# Mutational analysis of a minibinder against a WbuC family cupin fold metalloprotein

The target was a cupin fold metalloprotein of the WbuC family from *Pelagibacter ubique*, possibly a single domain of it.

Target sequence: MLLKNYKKIQNLKNLVFYPKKKNDFVEVNLELLKCIKIAAKVNRQNVFLCMHNSPKDKFHNMIIFLWKGTHYTMHKHKKKEEIINIITGKKRINIHNLNGRLIKKVILDAKNNPIIRINKNKFHSVEVLSKFVIYHEIKQGPFNSKNK

Starting binder sequence: MIKFTVEVPEESKDDVDYEKIKTIEEDFALVRFTFKSDKKVSVTITLDNGDVAELELTKNGSVKAKISDDLDEEVYLYEGNVYVDVSKKDED

A model of the two together, with the target as the first chain:
Amino acid sequence: MLLKNYKKIQNLKNLVFYPKKKNDFVEVNLELLKCIKIAAKVNRQNVFLCMHNSPKDKFHNMIIFLWKGTHYTMHKHKKKEEIINIITGKKRINIHNLNGRLIKKVILDAKNNPIIRINKNKFHSVEVLSKFVIYHEIKQGPFNSKNK
Amino acid sequence: MIKFTVEVPEESKDDVDYEKIKTIEEDFALVRFTFKSDKKVSVTITLDNGDVAELELTKNGSVKAKISDDLDEEVYLYEGNVYVDVSKKDED
Repeated sequence: MLLKNYKKIQNLKNLVFYPKKKNDFVEVNLELLKCIKIAAKVNRQNVFLCMHNSPKDKFHNMIIFLWKGTHYTMHKHKKKEEIINIITGKKRINIHNLNGRLIKKVILDAKNNPIIRINKNKFHSVEVLSKFVIYHEIKQGPFNSKNK
Repeated sequence: MIKFTVEVPEESKDDVDYEKIKTIEEDFALVRFTFKSDKKVSVTITLDNGDVAELELTKNGSVKAKISDDLDEEVYLYEGNVYVDVSKKDED
């Protein structure tokens, strides 16, 4: 199956996958999405499937599966732009300036409002509103623990 | 929580084993089938409300499905097993 081309990173709270080999291209088709869904269901965990080859890549692409009840407050003192594309399900995003002031609340879903671009120097929190959500996240790299 | 039964014909019990999988929120009837042969097996998953999913499976997935109108089913191949997930259509 499609996950056979991915390696699972051990000892993490979430299921995290990276490609086994450096690839020039990665397709996200219905079979890969099915594999992500079943991995999340069988293991009862959120799933982060990285399409990029390493945290050091300049351009990060992930397919993310989150269960309802997942609430992330993402502290981003980051100079990084993000794009989120909902594939299935529904989530709320609360977007703040770095000083903590709320500037936007938005519900994203695949049918009516699937895509948001968030400029650099914002942070946001996430709430999953459906039973689960699957989305594509694009973010600038490289990963830097100070900028999370 | 969804309660359900799985029926595998007696003549097929040497061709496949199954296990009900406990899920988060238990909104899904999830069953893992481990095939011991290449034969096609007919299985029936019945929910406690009487809704039914009838599937013909091989080790490579679903060949045929007949399900109640208010259900969705998906068949997954994962780590050498066939998983069947039956849920109510999300209408609320």

All structures and mutational effects were inferred from computational predictions rather than measured.

## Mutant 1

With Asp14 to Val on the binder, predicted affinity decreased relative to the baseline, initially the starting design. The mutant could not be placed reliably on the target. Asp14 lay in the first helix and had no consistent target contact, so the contacts did not explain the loss.

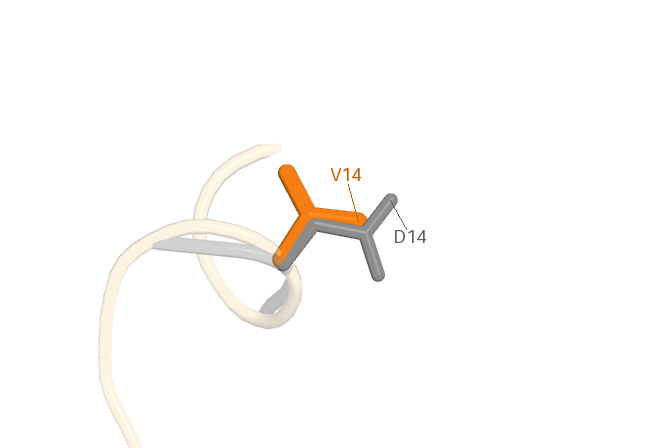
Asp14 to Val overlaid on the baseline pose, with the old side chain gray, the new one orange and no target residue (blue in other close-ups) near enough to draw. In every panel, a dashed line is a polar contact in that particular model; only those that persist from model to model count as bonds in the text.

## Mutant 2

The modeled complex suggested that Phe4 to Tyr with Thr23 to Glu loosened binding. No dependable binding pose emerged. Phe4, in the first strand, had made no lasting contact, and loop residue Thr23 had only grazed target Arg44. Glutamate might have complemented that arginine, but the pair brought no benefit.

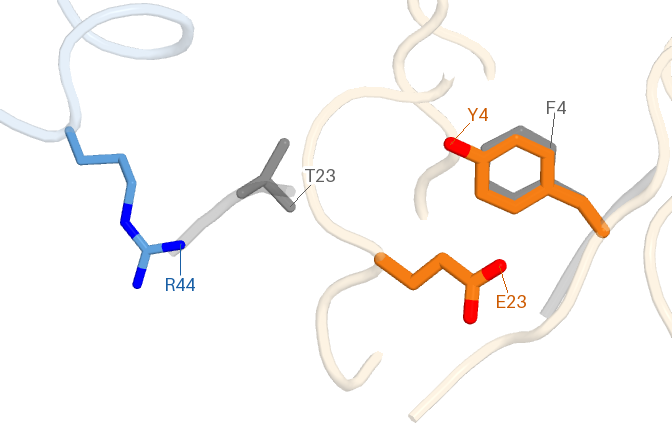
Thr23 to Glu and Phe4 to Tyr overlaid on the baseline pose, with target Arg44.

## Mutant 3

For Leu77 to His, Tyr83 to Leu and Asp85 to His, the predicted binding verdict was worsened. The mutant's position on the target was uncertain. In strand 8, Tyr83 had rested on target Ile38 and Val42, and Asp85 had formed a salt bridge with target Lys41. Leu77, in strand 7, had brushed target Met1 and Cys35. Losing the ring or the negative charge may have been costly, although neither change was isolated.

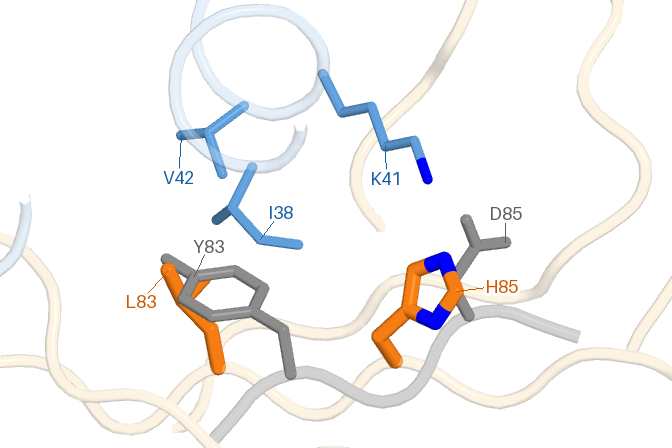
Tyr83 to Leu and Asp85 to His, with target Ile38, Lys41 and Val42.

## Mutant 4

With Phe4 to Tyr, Tyr18 to Val and Asp85 to Glu, predicted affinity increased greatly, and this mutant became the baseline. Strand positions 4 and 18 had no consistent target contact before or after. Glu85 kept the salt bridge to target Lys41 and also packed against it, plausibly because glutamate is one methylene longer.

Elsewhere, binder Glu25 gained a salt bridge to target Lys41, and binder Glu74 settled against target Lys34. The binder lost the packing of Asp27 on target Lys131, along with the Phe28 contact and Tyr76 hydrogen bond to target Lys41. Better pairing around Lys41 was a possible explanation, but no single mutation could be credited.

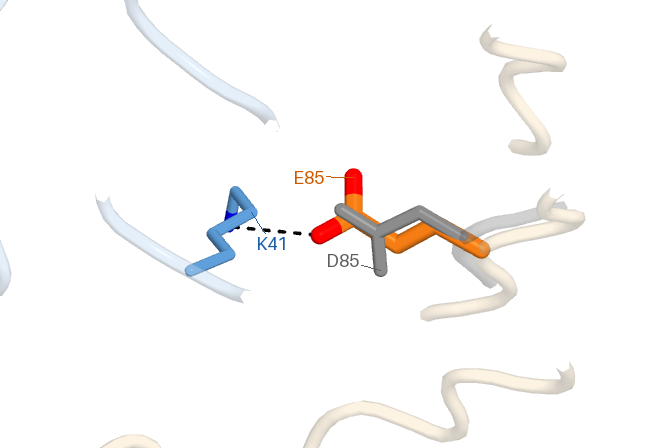
Asp85 to Glu, with target Lys41.

## Mutant 5

Modeling suggested that Met1 to Ser with Ile24 to Leu tightened binding, and both were carried into the baseline. The binder's first residue made no regular contact in either form. Loop residue Leu24 lay against target Arg44 and Trp67, just as isoleucine had, so the contacts offered no clear reason for the gain.

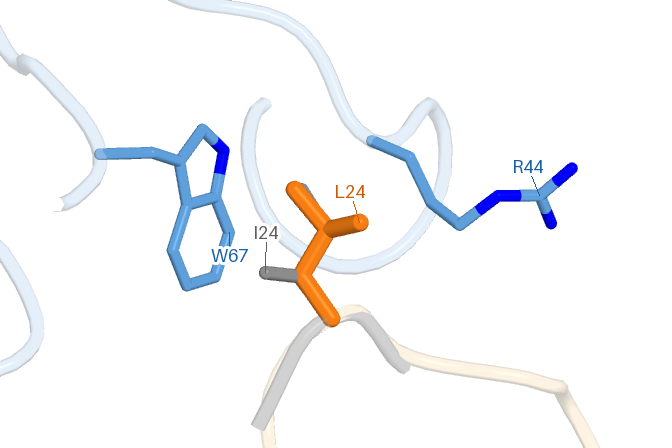
Ile24 to Leu, with target Arg44 and Trp67.

## Mutant 6

The predicted verdict for Phe28 to Arg with Glu85 to Asp was much poorer binding. Loop residue Phe28 had leaned on target Lys131, whereas arginine brought a positive charge close to target Lys41. Asp85 retained the salt bridge to that lysine but no longer packed against it. Repulsion and the shorter acid could both have contributed.

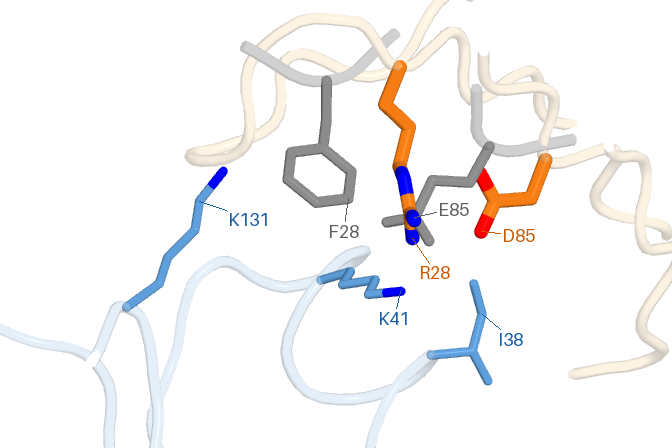
Glu85 to Asp and Phe28 to Arg, with target Ile38, Lys41 and Lys131.

## Mutant 7

With Leu24 to Gln and Tyr78 to Gln, predicted affinity fell sharply. No reliable complex was obtained. Tyr78, in strand 7, had covered target Ile38, Ala39 and Val42 while hydrogen bonding to target Asn43, and Leu24 had contacted target Arg44 and Trp67. Polar, flexible glutamine was probably a poor substitute for this packing, particularly that of the ring.

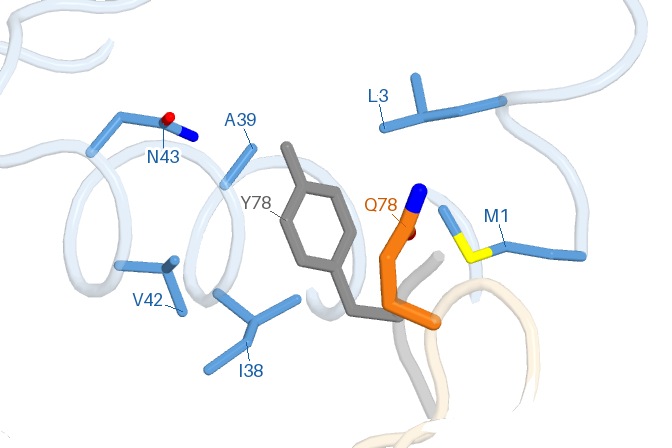
Tyr78 to Gln overlaid on the baseline pose, with target Met1, Leu3, Ile38, Ala39, Val42 and Asn43.

## Mutant 8

The modeled complex suggested that Leu30 to Ile loosened binding considerably. Leu30, in strand 3, had packed against target Ile38. Isoleucine met target Lys41 instead, and binder Tyr78 lost its contact with target Val42. The two side chains are equally large, but isoleucine branches closer to the backbone, so shape appeared to matter beyond hydrophobicity alone.

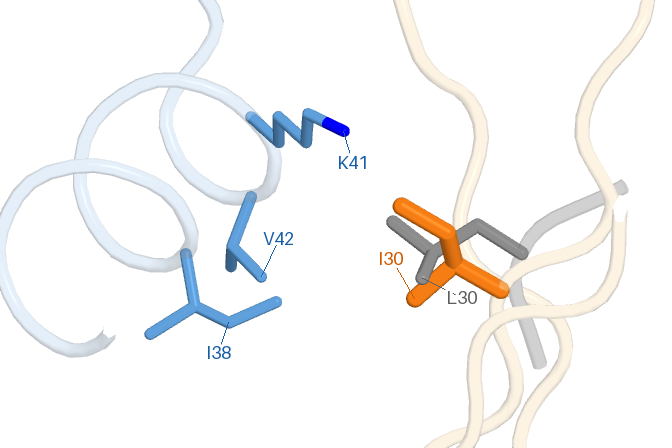
Leu30 to Ile, with target Ile38, Lys41 and Val42.

## Mutant 9

For Val75 to Tyr with Tyr83 to Phe, the verdict was weaker predicted binding. Position 75, in strand 7, kept its backbone hydrogen bond to target Lys34, and Phe83 still lay on target Ile38 and Val42. These preserved contacts did not reveal whether the added bulk or the missing hydroxyl was responsible.

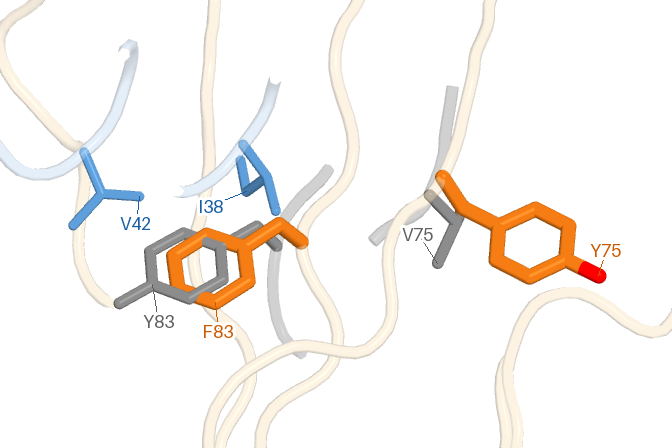
Tyr83 to Phe and Val75 to Tyr, with target Ile38 and Val42.

## Mutant 10

With Arg32 to Trp and Leu77 to Met, predicted affinity dropped far below the baseline. The mutant could not be positioned with confidence. Arg32, in strand 3, had only skimmed target Val42, and Leu77 had scarcely reached target Met1. Such marginal contacts explained little, although bulky tryptophan might have crowded its neighbors.

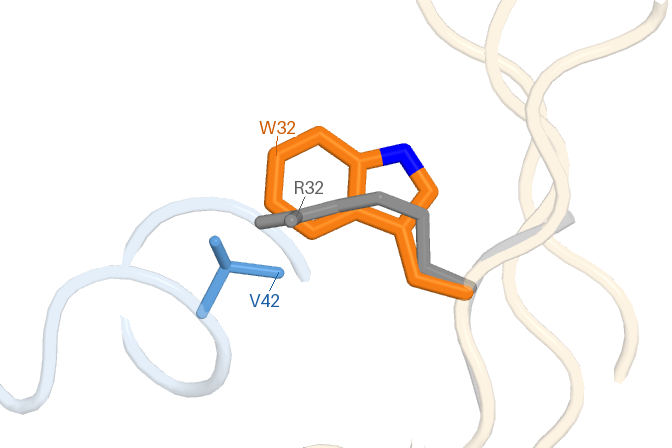
Arg32 to Trp overlaid on the baseline pose, with target Val42.

## Mutant 11

Modeling indicated that Tyr78 to Leu with Glu79 to Gln greatly loosened binding. The pose was left unresolved. Loop residue Glu79 had made only a glancing contact with target Lys8, which made Tyr78 the likelier source of the loss. Leucine is hydrophobic, but it lacks both the broad ring that had covered the target helix and the hydroxyl available to target Asn43.

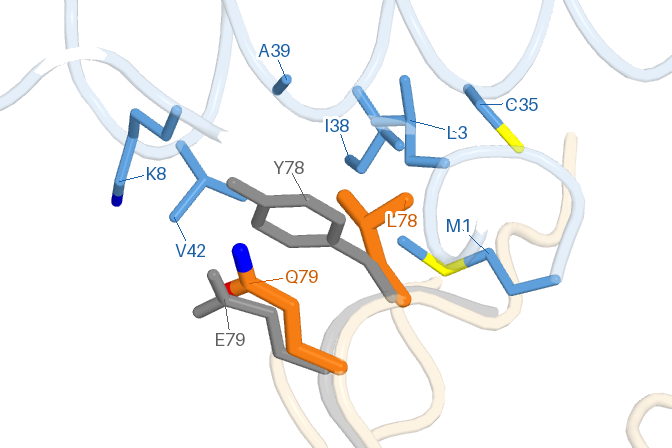
Tyr78 to Leu and Glu79 to Gln overlaid on the baseline pose, with target Met1, Leu3, Lys8, Cys35, Ile38, Ala39 and Val42.

## Mutant 12

The predicted binding verdict for Tyr78 to Ala was much worsened. No credible pose was found. A methyl group could not be expected to span target Ile38, Ala39 and Val42 or hydrogen bond to target Asn43. Because this mutation stood alone, it supported a role for Tyr78 as an anchor.

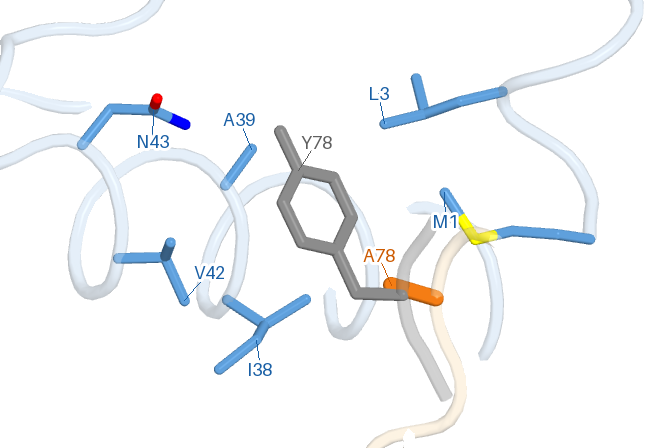
Tyr78 to Ala overlaid on the baseline pose, with target Met1, Leu3, Ile38, Ala39, Val42 and Asn43.

## Mutant 13

With Phe28 to Val, predicted affinity increased, and the mutation joined the baseline. Phenylalanine had packed against target Lys131, whereas valine made only slight contact with it. Less contact did not itself explain the gain, although a small, uncharged side chain may have let the loop sit more comfortably.

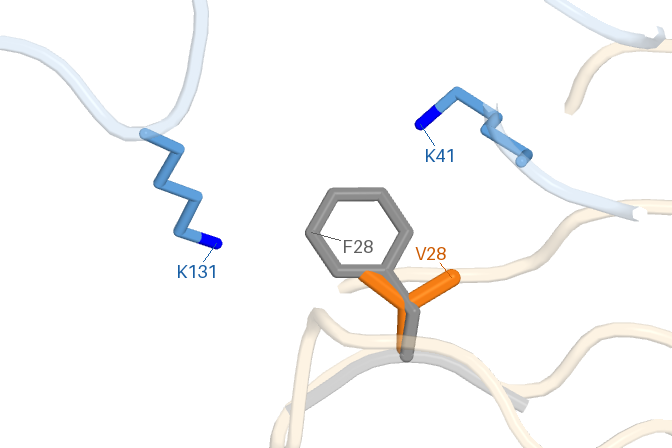
Phe28 to Val, with target Lys41 and Lys131.

## Mutant 14

The modeled complex suggested that Leu24 to Arg, Glu74 to Tyr and Tyr78 to Phe together loosened binding. Arg24 maintained the contacts with target Arg44 and Trp67. In strand 7, Glu74 had packed on target Lys34 and formed a salt bridge with target Lys37, and tyrosine did neither. Phe78 preserved the baseline's packing on target Leu2, Ile38, Ala39 and Val42 but lost the hydrogen bond to Asn43. Either missing polar interaction could have mattered.

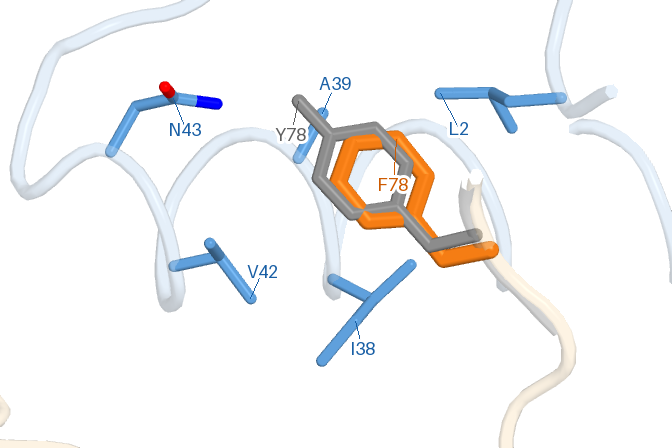
Tyr78 to Phe, with target Leu2, Ile38, Ala39, Val42 and Asn43.

## Mutant 15

For Val28 to Tyr with Leu30 to Ile, the verdict was far weaker predicted binding. Position 28 exchanged a light touch on target Lys131 for one on target Trp67, and position 30 again moved from target Ile38 to Lys41. Binder Lys22 gained contact with target Arg44, while binder Glu25 lost its salt bridge to target Lys41 and its packing on target Trp67. Ile30 had been very costly alone and may have accounted for much of the decline.

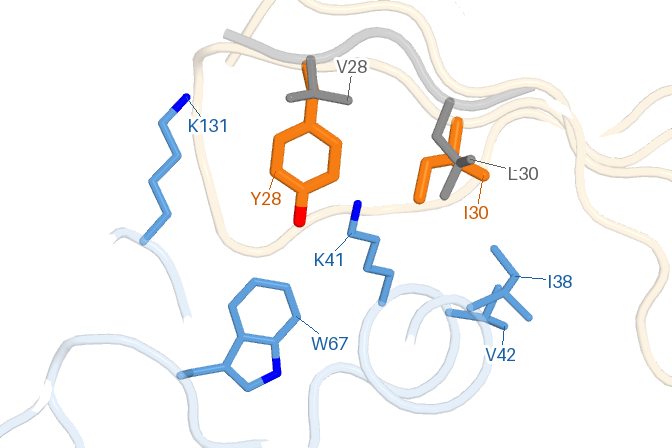
Leu30 to Ile and Val28 to Tyr, with target Ile38, Lys41, Val42, Trp67 and Lys131.

## Mutant 16

With Tyr76 to Phe, predicted affinity roughly matched the baseline, which was retained. Both rings packed from strand 7 against target Lys34, Lys37 and Ile38. The hydroxyl therefore seemed dispensable, consistent with the earlier loss of its hydrogen bond to target Lys41.

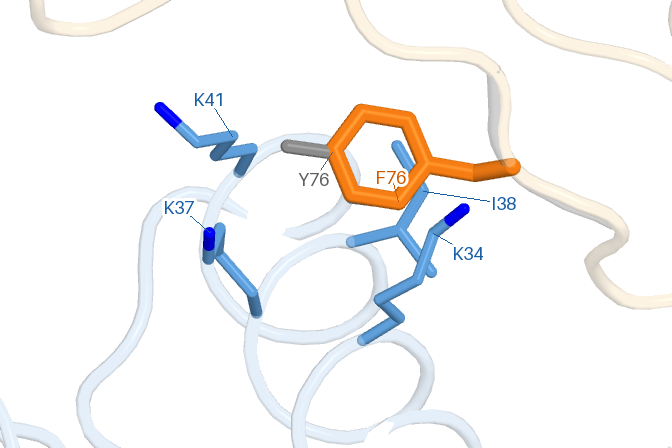
Tyr76 to Phe, with target Lys34, Lys37, Ile38 and Lys41.

## Mutant 17

Modeling suggested that Asp27 to Asn left binding essentially unchanged, and the mutation was not carried forward. In this baseline, loop residue Asp27 formed a salt bridge with target Lys131, whereas neutral asparagine had no persistent contact. The bridge apparently contributed little, as is common for ion pairs exposed to water.

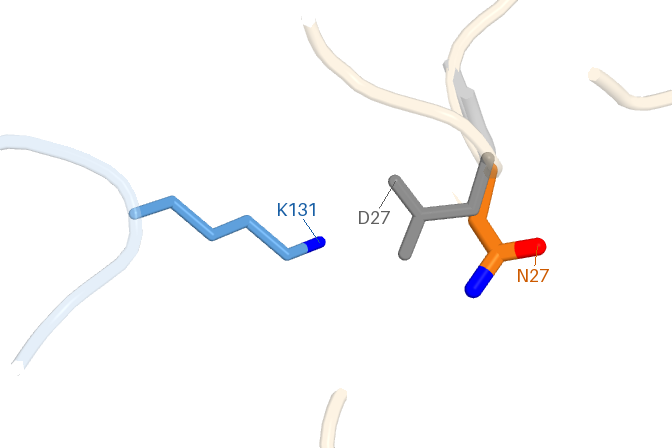
Asp27 to Asn, with target Lys131.

## Mutant 18

The predicted verdict for Glu74 to Lys, Tyr78 to Glu and Glu85 to Trp was a large loss of binding. The mutant had no trustworthy placement. The mutations removed the acids that had paired with target Lys37 and Lys41, and replaced the ring over target Leu2, Ile38, Ala39 and Val42 with a charge. Each was a plausible liability.

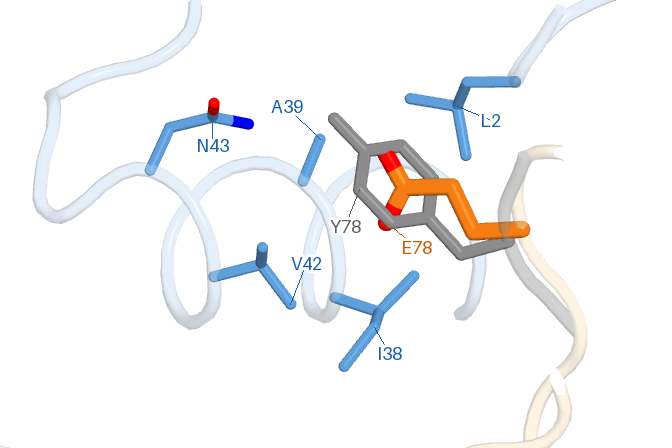
Tyr78 to Glu overlaid on the baseline pose, with target Leu2, Ile38, Ala39, Val42 and Asn43.

## Mutant 19

With Glu74 to Met, Tyr76 to Phe and Glu85 to Asp, predicted affinity decreased steeply. Met74 lost the contacts with target Lys34 and Lys37. Phe76 also left those lysines, lying on target Ile38 and Val42, and Asp85 kept only its salt bridge to target Lys41. Binder Lys22 gained contact with target Arg44, but binder Val75 lost its backbone hydrogen bond to target Lys34, and binder Tyr83 left target Ile38. Since Phe76 alone had been tolerated, suspicion fell on the two glutamate replacements.

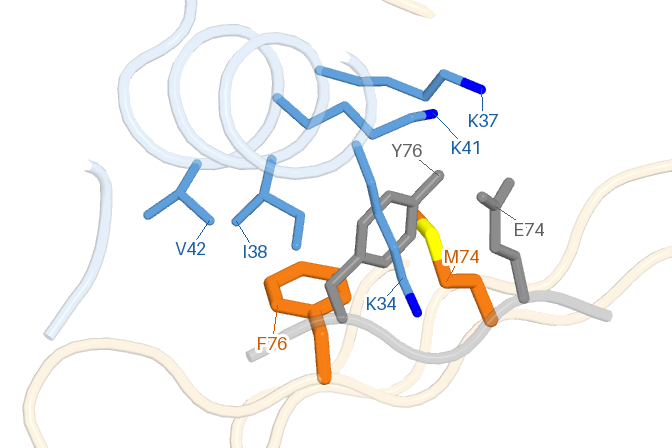
Tyr76 to Phe and Glu74 to Met, with target Lys34, Lys37, Ile38, Lys41 and Val42.

## Final design and target preferences

The best design was mutant 13, which carried Met1 to Ser, Phe4 to Tyr, Tyr18 to Val, Ile24 to Leu, Phe28 to Val and Asp85 to Glu. Its interface was modeled with confidence, and it was predicted to bind far better than the starting design.

Final binder sequence: SIKYTVEVPEESKDDVDVEKIKTLEEDVALVRFTFKSDKKVSVTITLDNGDVAELELTKNGSVKAKISDDLDEEVYLYEGNVYVEVSKKDED

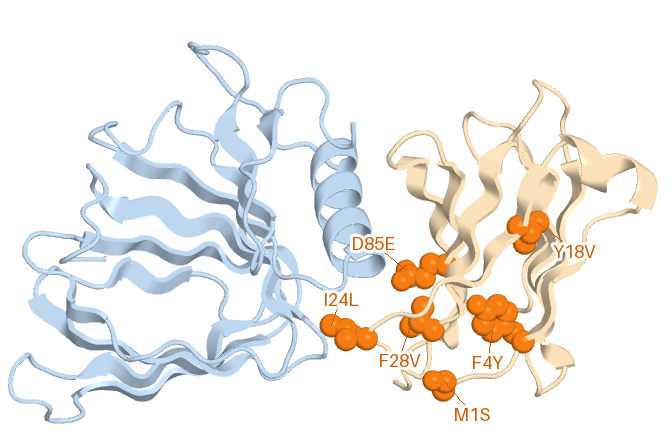
The final complex, with the target pale blue, the binder pale orange and side chains differing from the start as orange spheres.

The predictions favored a binder that covered the target's helical patch of Ile38, Ala39 and Val42 with nonpolar surface. Binder Tyr78 was central, combining ring packing with a hydrogen bond to target Asn43. It was supported by leucine at 30, tyrosine at 83 and either tyrosine or phenylalanine at 76.

Beside this patch, the predictions favored acids facing the target's lysines: binder Glu74 for Lys37, and binder Glu25 and Glu85 for Lys41. Glutamate appeared preferable to aspartate at 85, although these acids were never varied alone. In the binder loop, the best design placed Leu24 against target Arg44 and Trp67, valine was preferred to phenylalanine at 28, and the charge at 27 seemed optional.

The predictions argued most directly against removing the ring at 78 or placing isoleucine at 30. Combined mutants also cautioned against losing the acids at 74 and 85 or bringing positive charge near target Lys41.